# Nanobody mutations at an aromatic surface of Cas4

The site on the CRISPR-associated exonuclease Cas4 from Thermoprotei posed a mixed chemical problem. Tryptophan, phenylalanine and tyrosine rings lay beside glutamates and exposed backbone, so a binder had to cover greasy surface without stranding polar groups.

Target sequence: MQVILETSYIHSCFAGTTGLDAGLSELMRGEWWRMWSWSNVLTPWDVKQYAYCPVIPWIAWNYGFREPETYSMVRGREERRQRLLKLQEMDFTPPIRIDVQLYSQRFKLAGVADAITGGRRHTVVEVKAFKRKKYNHFRVQLMVYALLSEEVLGPTIRAALILGSRLKLWDVTLEALMETKRLVLKTRAAVESERPPRTQLSGKCLSCWYRRFCPYH

Starting nanobody (VHH) sequence: QLQLVESGGGLVQPGGSLRLSCAASGFYFRFYVMAWVRQPHGKGLEYIATIRGPDLETWYSDSVKGRFTISRDNAKNTLYLQMNSLKPEDTAMYYCARLRGPFGLSSIRYKGQGTQVTVSS

Folding the sequences together gives this model.
Amino acid sequence: MQVILETSYIHSCFAGTTGLDAGLSELMRGEWWRMWSWSNVLTPWDVKQYAYCPVIPWIAWNYGFREPETYSMVRGREERRQRLLKLQEMDFTPPIRIDVQLYSQRFKLAGVADAITGGRRHTVVEVKAFKRKKYNHFRVQLMVYALLSEEVLGPTIRAALILGSRLKLWDVTLEALMETKRLVLKTRAAVESERPPRTQLSGKCLSCWYRRFCPYH
Amino acid sequence: QLQLVESGGGLVQPGGSLRLSCAASGFYFRFYVMAWVRQPHGKGLEYIATIRGPDLETWYSDSVKGRFTISRDNAKNTLYLQMNSLKPEDTAMYYCARLRGPFGLSSIRYKGQGTQVTVSS
Repeated sequence: MQVILETSYIHSCFAGTTGLDAGLSELMRGEWWRMWSWSNVLTPWDVKQYAYCPVIPWIAWNYGFREPETYSMVRGREERRQRLLKLQEMDFTPPIRIDVQLYSQRFKLAGVADAITGGRRHTVVEVKAFKRKKYNHFRVQLMVYALLSEEVLGPTIRAALILGSRLKLWDVTLEALMETKRLVLKTRAAVESERPPRTQLSGKCLSCWYRRFCPYH
Repeated sequence: QLQLVESGGGLVQPGGSLRLSCAASGFYFRFYVMAWVRQPHGKGLEYIATIRGPDLETWYSDSVKGRFTISRDNAKNTLYLQMNSLKPEDTAMYYCARLRGPFGLSSIRYKGQGTQVTVSS
């Protein structure tokens, strides 16, 4: 794979007239080690992981790999199809846009939202399979999509998380966006640091896939 | 202190072979993506090859595929580049680099001082 030295590829996403970019899609699936042109771009995954343990995104950025969750691309395609079906069955304010590419040059932050609804006042929507047990980091990730939507598309007032048949809703307040901005900036500072960020060791470390790569274990 | 020290360069005739080495210290070598990059005189840096730490997965630029082989010995903290069928176009300063995640040139945080490879009759 040839090294791409330019950021012009990213700029096409700013025009607001983009199809799915293969590089952006791979970045969002956690295959960014294959797409080196995206090396300085933060994702909602990075921020979500920072909120759980800042060492995780640091390992991903500095060692160049993630937990093999990305090997489940076949399941991801099936889950995406199921997400599309569920959106058609639900009462969201039109228009409904699917797989919405969002990029903020200010934050160097990119993501593909599962859906964004509404024309002038937006709702960001994320769909997760019912088998997911942990919800707190999903809210963090969803708020990062709300921040991206606010910056790229305009006023974003609601965030929705669909967990199987259940729907969870949050208001996107100015306070929530400001807190999310702070978290994005902290995430970037952590992953860009030469030394691993400080973290609290706890029982969660016993089940952490990254434990064997963690400088504190 | 993080250090990368390249060696093994020299003058070689076209069609010849060289083996470059890079001694690494000051970091957990076995986890990092390592790269060889080169800079022909008066030109920019070019990625030659990369190798991942845990699974040893490799990548090669089209200009060297089939001729160069990157490898590493994690026990000795050493990176290697076997260069076969050398061409005058391969003449450059060769650097060992530790990458920070994906390989953009902006991702090169550390490289050594380099070792010169000259392919000439």

All structures and changes in binding described here were computed, not measured. Each round mutated the template, meaning the best design so far. Numbering is sequential along each chain and follows no antibody scheme.

## Round 1: R100D

R100D, in the binder's CDR3 loop, scored below the template. Neither design could be placed reliably on Cas4, so no contact explained the cost of this charge reversal.

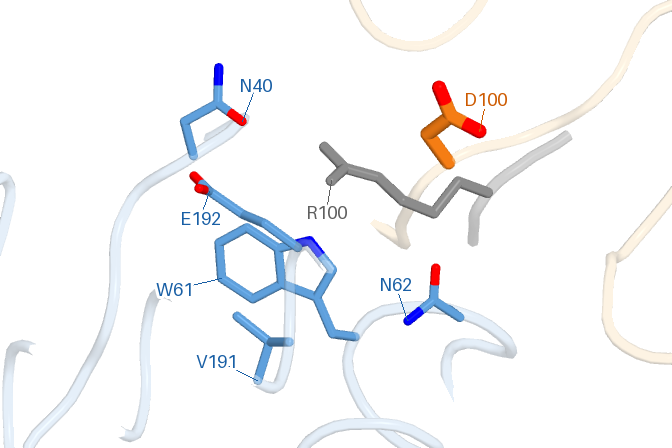
R100D near target Trp61, Asn62 and Glu192, with the old side chain gray, the new one orange and target residues blue. Here and below, any dashes link polar atoms that lie close in one sampled model; only those that persist from model to model count as bonds in the text.

## Round 2: S107Y

S107Y left predicted binding essentially unchanged. The binding mode was uncertain with either serine or the larger tyrosine at this CDR3 position, and serine was retained.

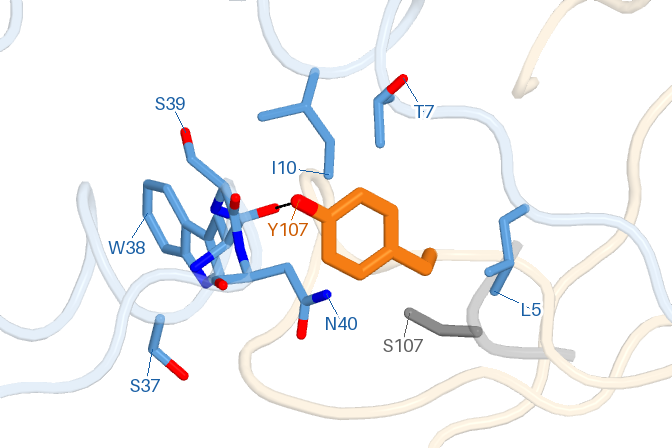
S107Y near target Trp38, Ser39 and Asn40.

## Round 3: R98D/Y110H

R98D/Y110H was predicted to weaken binding. The pair reversed a charge at one end of CDR3 and shrank a ring at the other. No dependable pose emerged, and their effects could not be separated.

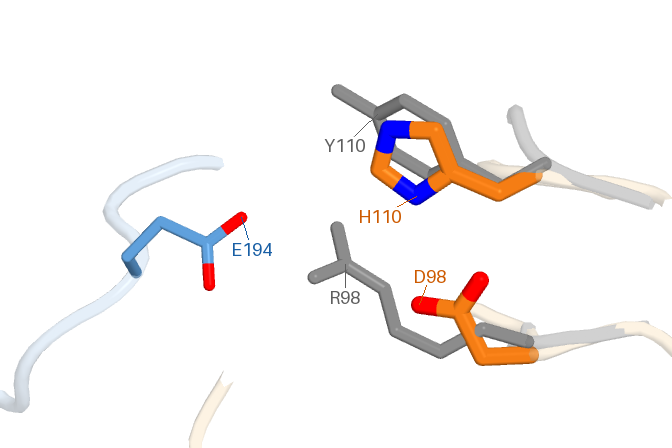
R98D/Y110H near target Glu194, with the old binder laid onto the new pose.

## Round 4: P54I

P54I, in CDR2, scored far above the template. The previously unplaced binder now adopted a defined pose, with its Ile54 against target Phe65 and Phe213. A branched hydrocarbon suits those nonpolar rings, and removing proline may also have relaxed the loop. This variant became the template.

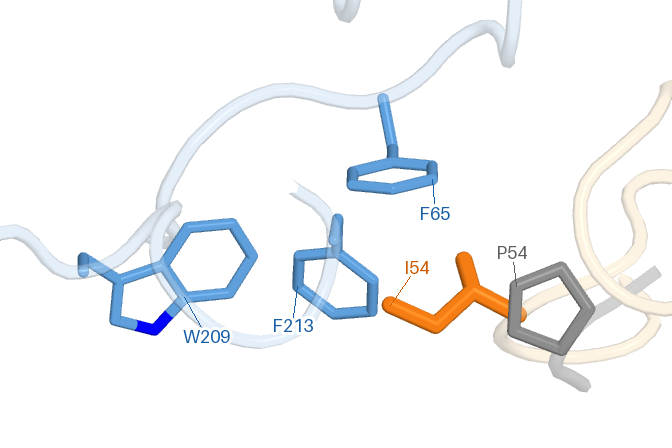
P54I near target Phe65, Trp209 and Phe213.

## Round 5: V33A/R100E

With V33A/R100E, predicted binding was greatly reduced. Binder Val33 had rested on target Trp32 and Trp33. Binder Arg100 had hydrogen-bonded to target Asn62 and the backbone of Glu192 and Ser193, while lying against Glu194. The variant had no reliable pose; lost packing, charge repulsion or both could have been responsible.

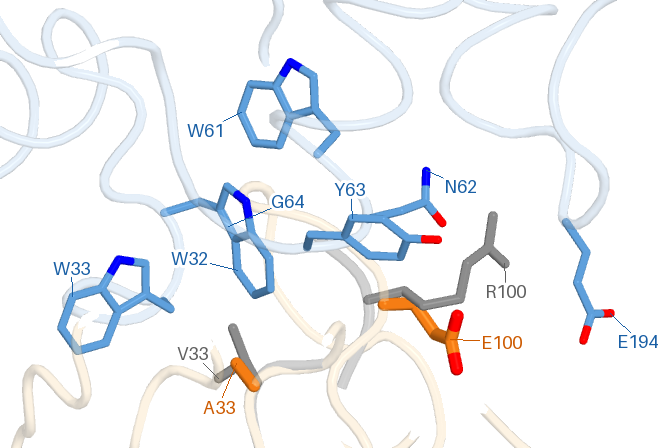
V33A/R100E laid onto the earlier pose, near target Trp32, Trp33, Asn62 and Glu194.

## Round 6: F31V

F31V, in CDR1, scored below the template. Binder Phe31 had spanned target Tyr63 and Phe213, whereas valine reached only Tyr63. Hydrophobicity without the reach of a ring appeared insufficient.

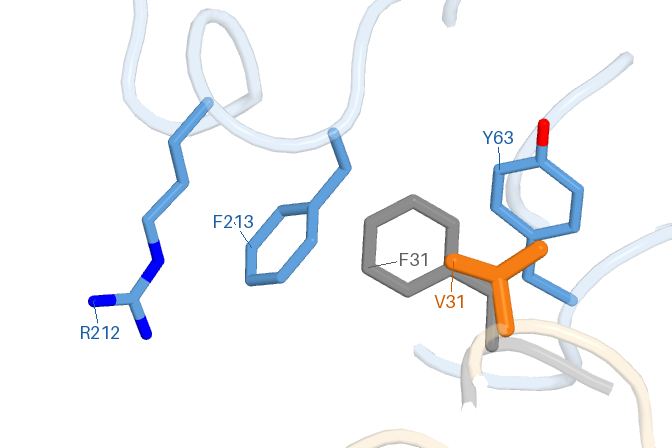
F31V near target Tyr63, Arg212 and Phe213.

## Round 7: F103P

F103P was predicted to weaken binding sharply. Binder Phe103 had leaned on target Glu192, but proline met Trp32 and Trp33 in a shifted pose. Although binder Tyr110 gained packing against target Glu194, binder Arg52, Trp59 and Leu99 lost target Phe65, Arg34 and Trp32, respectively. Proline may have reshaped CDR3 and so displaced distant contacts.

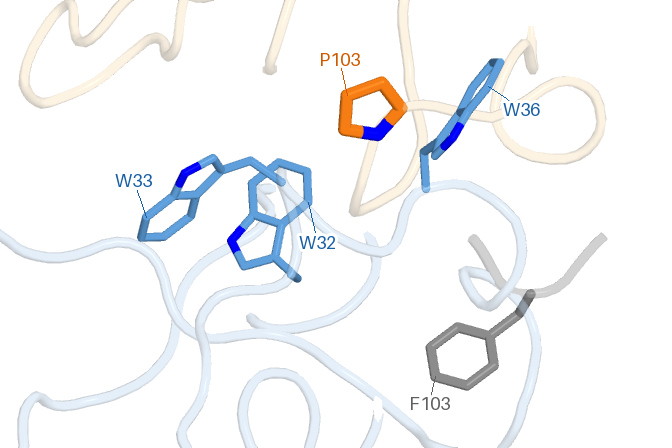
F103P near target Trp32, Trp33 and Trp36, with the old binder laid onto the new pose.

## Round 8: T50V/R100T

T50V/R100T scored far below the template. Binder Thr50 had hydrogen-bonded to the backbone of target Trp33 and touched Trp36. Valine has a similar shape but no hydroxyl, while threonine at 100 lacks arginine's length and charge. The pose became uncertain, and this round alone could not apportion the loss.

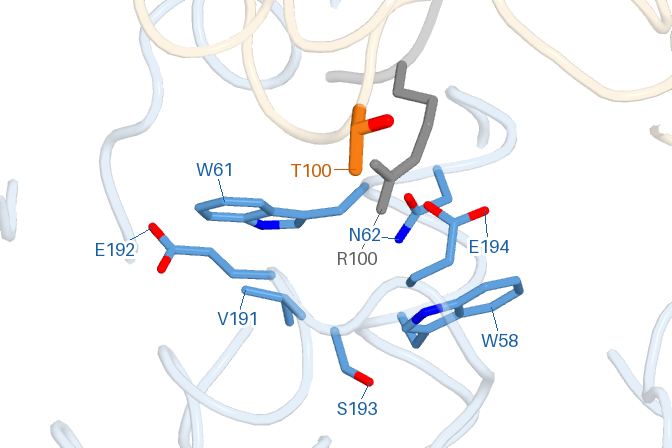
R100T near target Asn62, Glu192, Ser193 and Glu194.

## Round 9: R100T

R100T alone greatly reduced predicted binding. No credible pose remained, probably because a short, neutral side chain could not link target Asn62 to the Glu192–Glu194 stretch. This mutation was enough to account for the previous result, leaving the effect of T50V unknown.

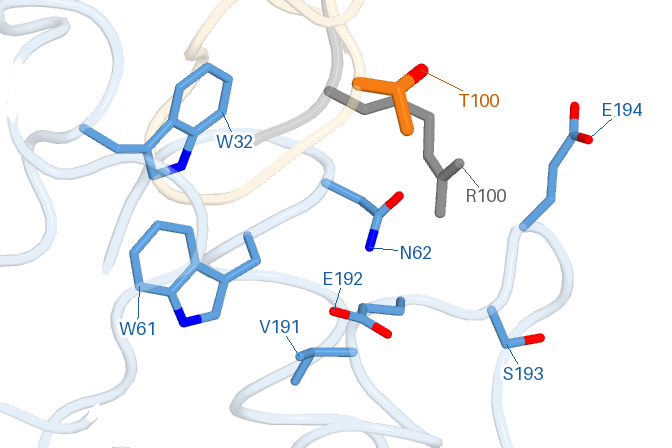
R100T laid onto the earlier pose, near target Asn62, Glu192, Ser193 and Glu194.

## Round 10: T50W/Y110H

T50W/Y110H was predicted to weaken binding substantially. Binder Trp50 kept a hydrogen bond to the target Trp33 backbone and lay against Trp33 and Trp36. Binder His110 only grazed target Glu194, to which tyrosine had hydrogen-bonded.

Elsewhere, binder Pro102 picked up target Asn40, and binder Phe103 met target Trp33 and Trp36. However, binder Val33 lost both its tryptophan partners, and binder Arg52 lost target Phe65. Crowding at 50 and the missing bond at 110 were both plausible causes.

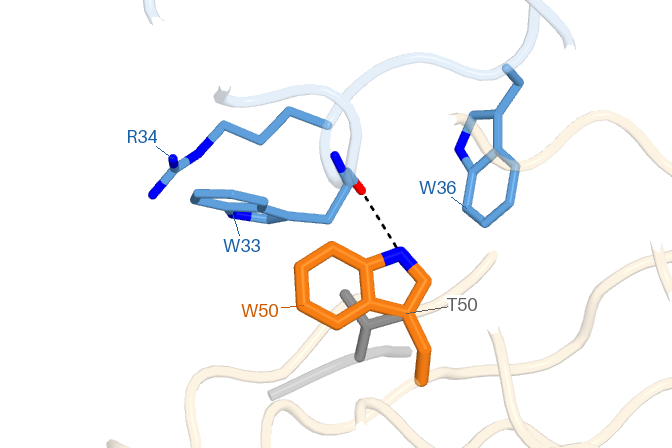
T50W near target Trp33, Arg34 and Trp36.

## Round 11: E57I

E57I, in CDR2, scored far below the template. Binder Glu57 had lain along target Trp33, but isoleucine found no lasting partner. The pose moved, parting binder Phe31, Val33 and Phe103 from target Phe213, Trp33 and Glu192, respectively. A greasier side chain beside tryptophan thus did not ensure packing.

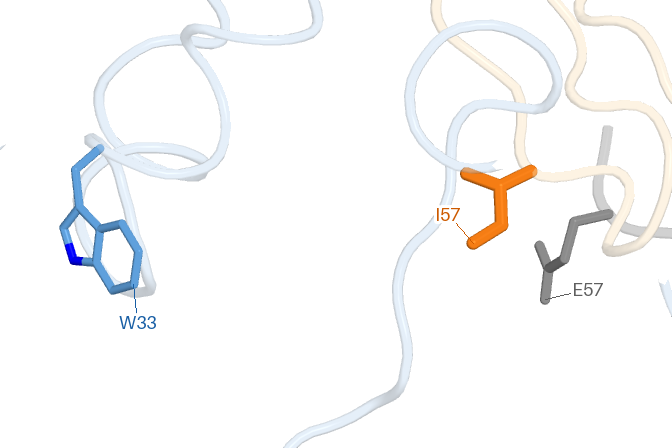
E57I near target Trp33.

## Round 12: E57L

Predicted binding was reduced with E57L. Leucine also failed to hold target Trp33, and binder Arg100 lost its hydrogen bond to the target Ser193 backbone. Both results at 57 suggested a partly exposed position suited to flexible, polar glutamate, with isoleucine's branching near the backbone perhaps costing more.

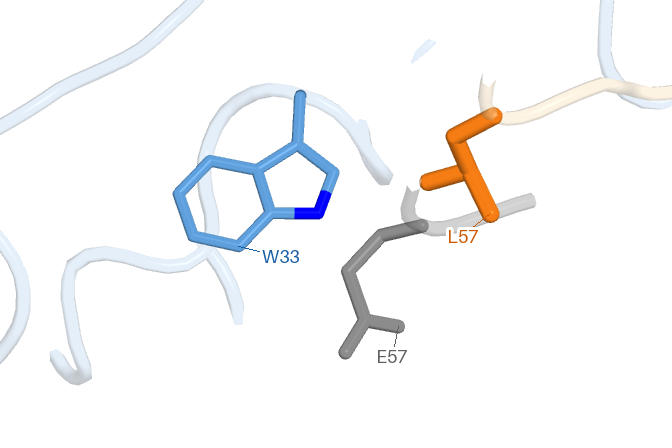
E57L near target Trp33.

## Round 13: I54L/F103P

I54L/F103P greatly reduced predicted binding. The original residues had contacted the target's phenylalanine pair and Glu192, respectively, but the variant could not be placed with confidence. Since F103P had been very damaging alone, this said little about leucine.

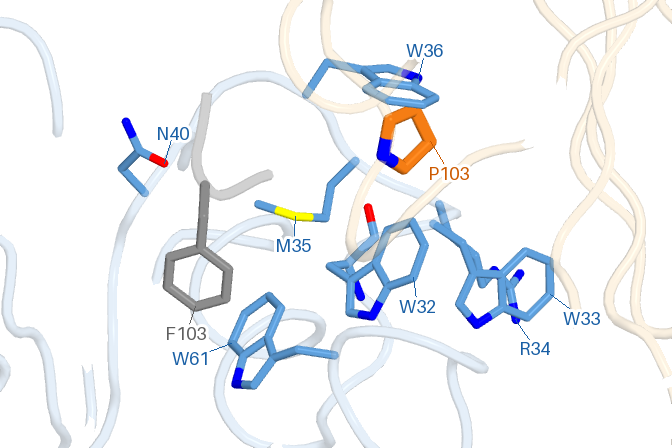
F103P laid onto the earlier pose, near target Trp32, Trp33, Trp36 and Trp61.

## Round 14: I54N

I54N scored far below the template. Packing against target Phe65 and Phe213 gave way to an unresolved pose. Asparagine is close to isoleucine in size, so its polar amide was the likely mismatch with these rings.

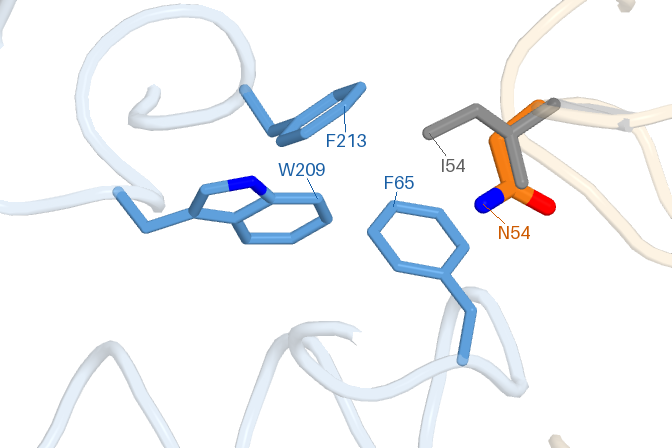
I54N near target Phe65, Trp209 and Phe213.

## Round 15: L99R

L99R, in CDR3, was predicted to weaken binding severely. Binder Leu99 had touched target Trp32 and Trp36, whereas arginine kept only Trp32. New contact between binder Pro102 and target Asn40 did not compensate. The tryptophans seemed to prefer a compact hydrocarbon to a long, charged chain.

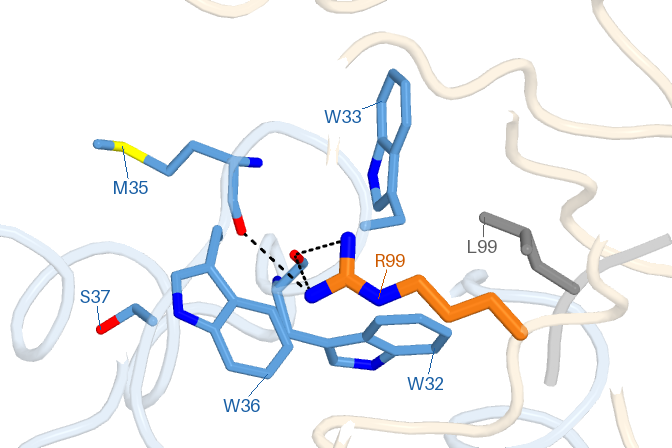
L99R near target Trp32, Trp33 and Trp36.

## Round 16: F31Y/I54L

F31Y/I54L improved predicted binding. Binder Tyr31 preserved the ring contacts with target Tyr63 and Phe213, with no hydrogen bond evident for its added hydroxyl. Binder Leu54 kept target Phe213 but left Phe65, which binder Asp55 now touched. CDR2 may have settled more comfortably, though neither mutation could be credited alone. Both were carried forward.

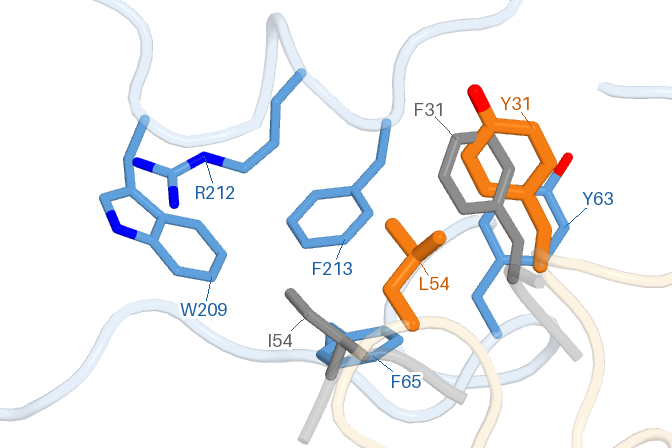
F31Y/I54L near target Tyr63, Phe65 and Phe213.

## The resulting design: F31Y/P54L

The best design overall differed from the start by F31Y/P54L and scored far above it. Its interface was modelled with moderate confidence.

Final sequence: QLQLVESGGGLVQPGGSLRLSCAASGFYFRYYVMAWVRQPHGKGLEYIATIRGLDLETWYSDSVKGRFTISRDNAKNTLYLQMNSLKPEDTAMYYCARLRGPFGLSSIRYKGQGTQVTVSS

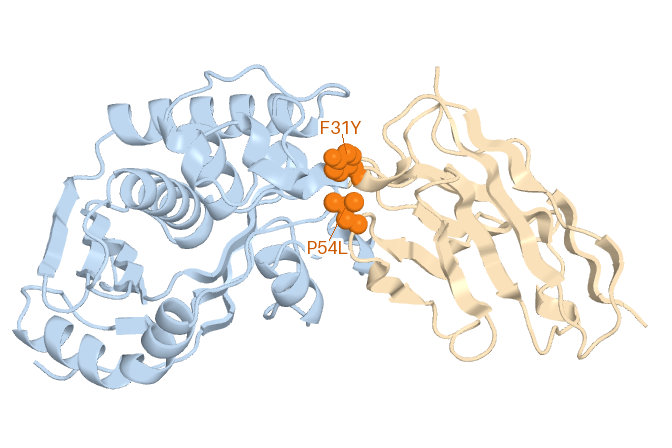
The final complex, with the target pale blue, the binder pale orange and the F31Y/P54L side chains as orange spheres.

## What this target wants from a binder

The predictions favored nonpolar cover for the target's rings. That meant leucine or isoleucine at binder position 54 against target Phe213, and an aromatic side chain at 31 spanning target Tyr63 and Phe213. Leucine at 99 suited target Trp32 and Trp36. Binder Val33, Tyr47, Thr50 and Trp59 also lined the tryptophan patch, although none was tested alone.

On the polar side, the models favored arginine at 100, long enough to hydrogen-bond to target Asn62 and the backbone of Glu192 and Ser193. In the final design, it and binder Arg98 both formed salt bridges with target Glu194. Keeping binder Glu57 against target Trp33 and binder Phe103 against target Glu192 was also preferred.

The predictions argued against proline at 54 or 103, asparagine at 54, valine at 31, branched hydrocarbons at 57, arginine at 99, and short or acidic residues at 100. New contacts generally did not pay when established ones were displaced across the interface.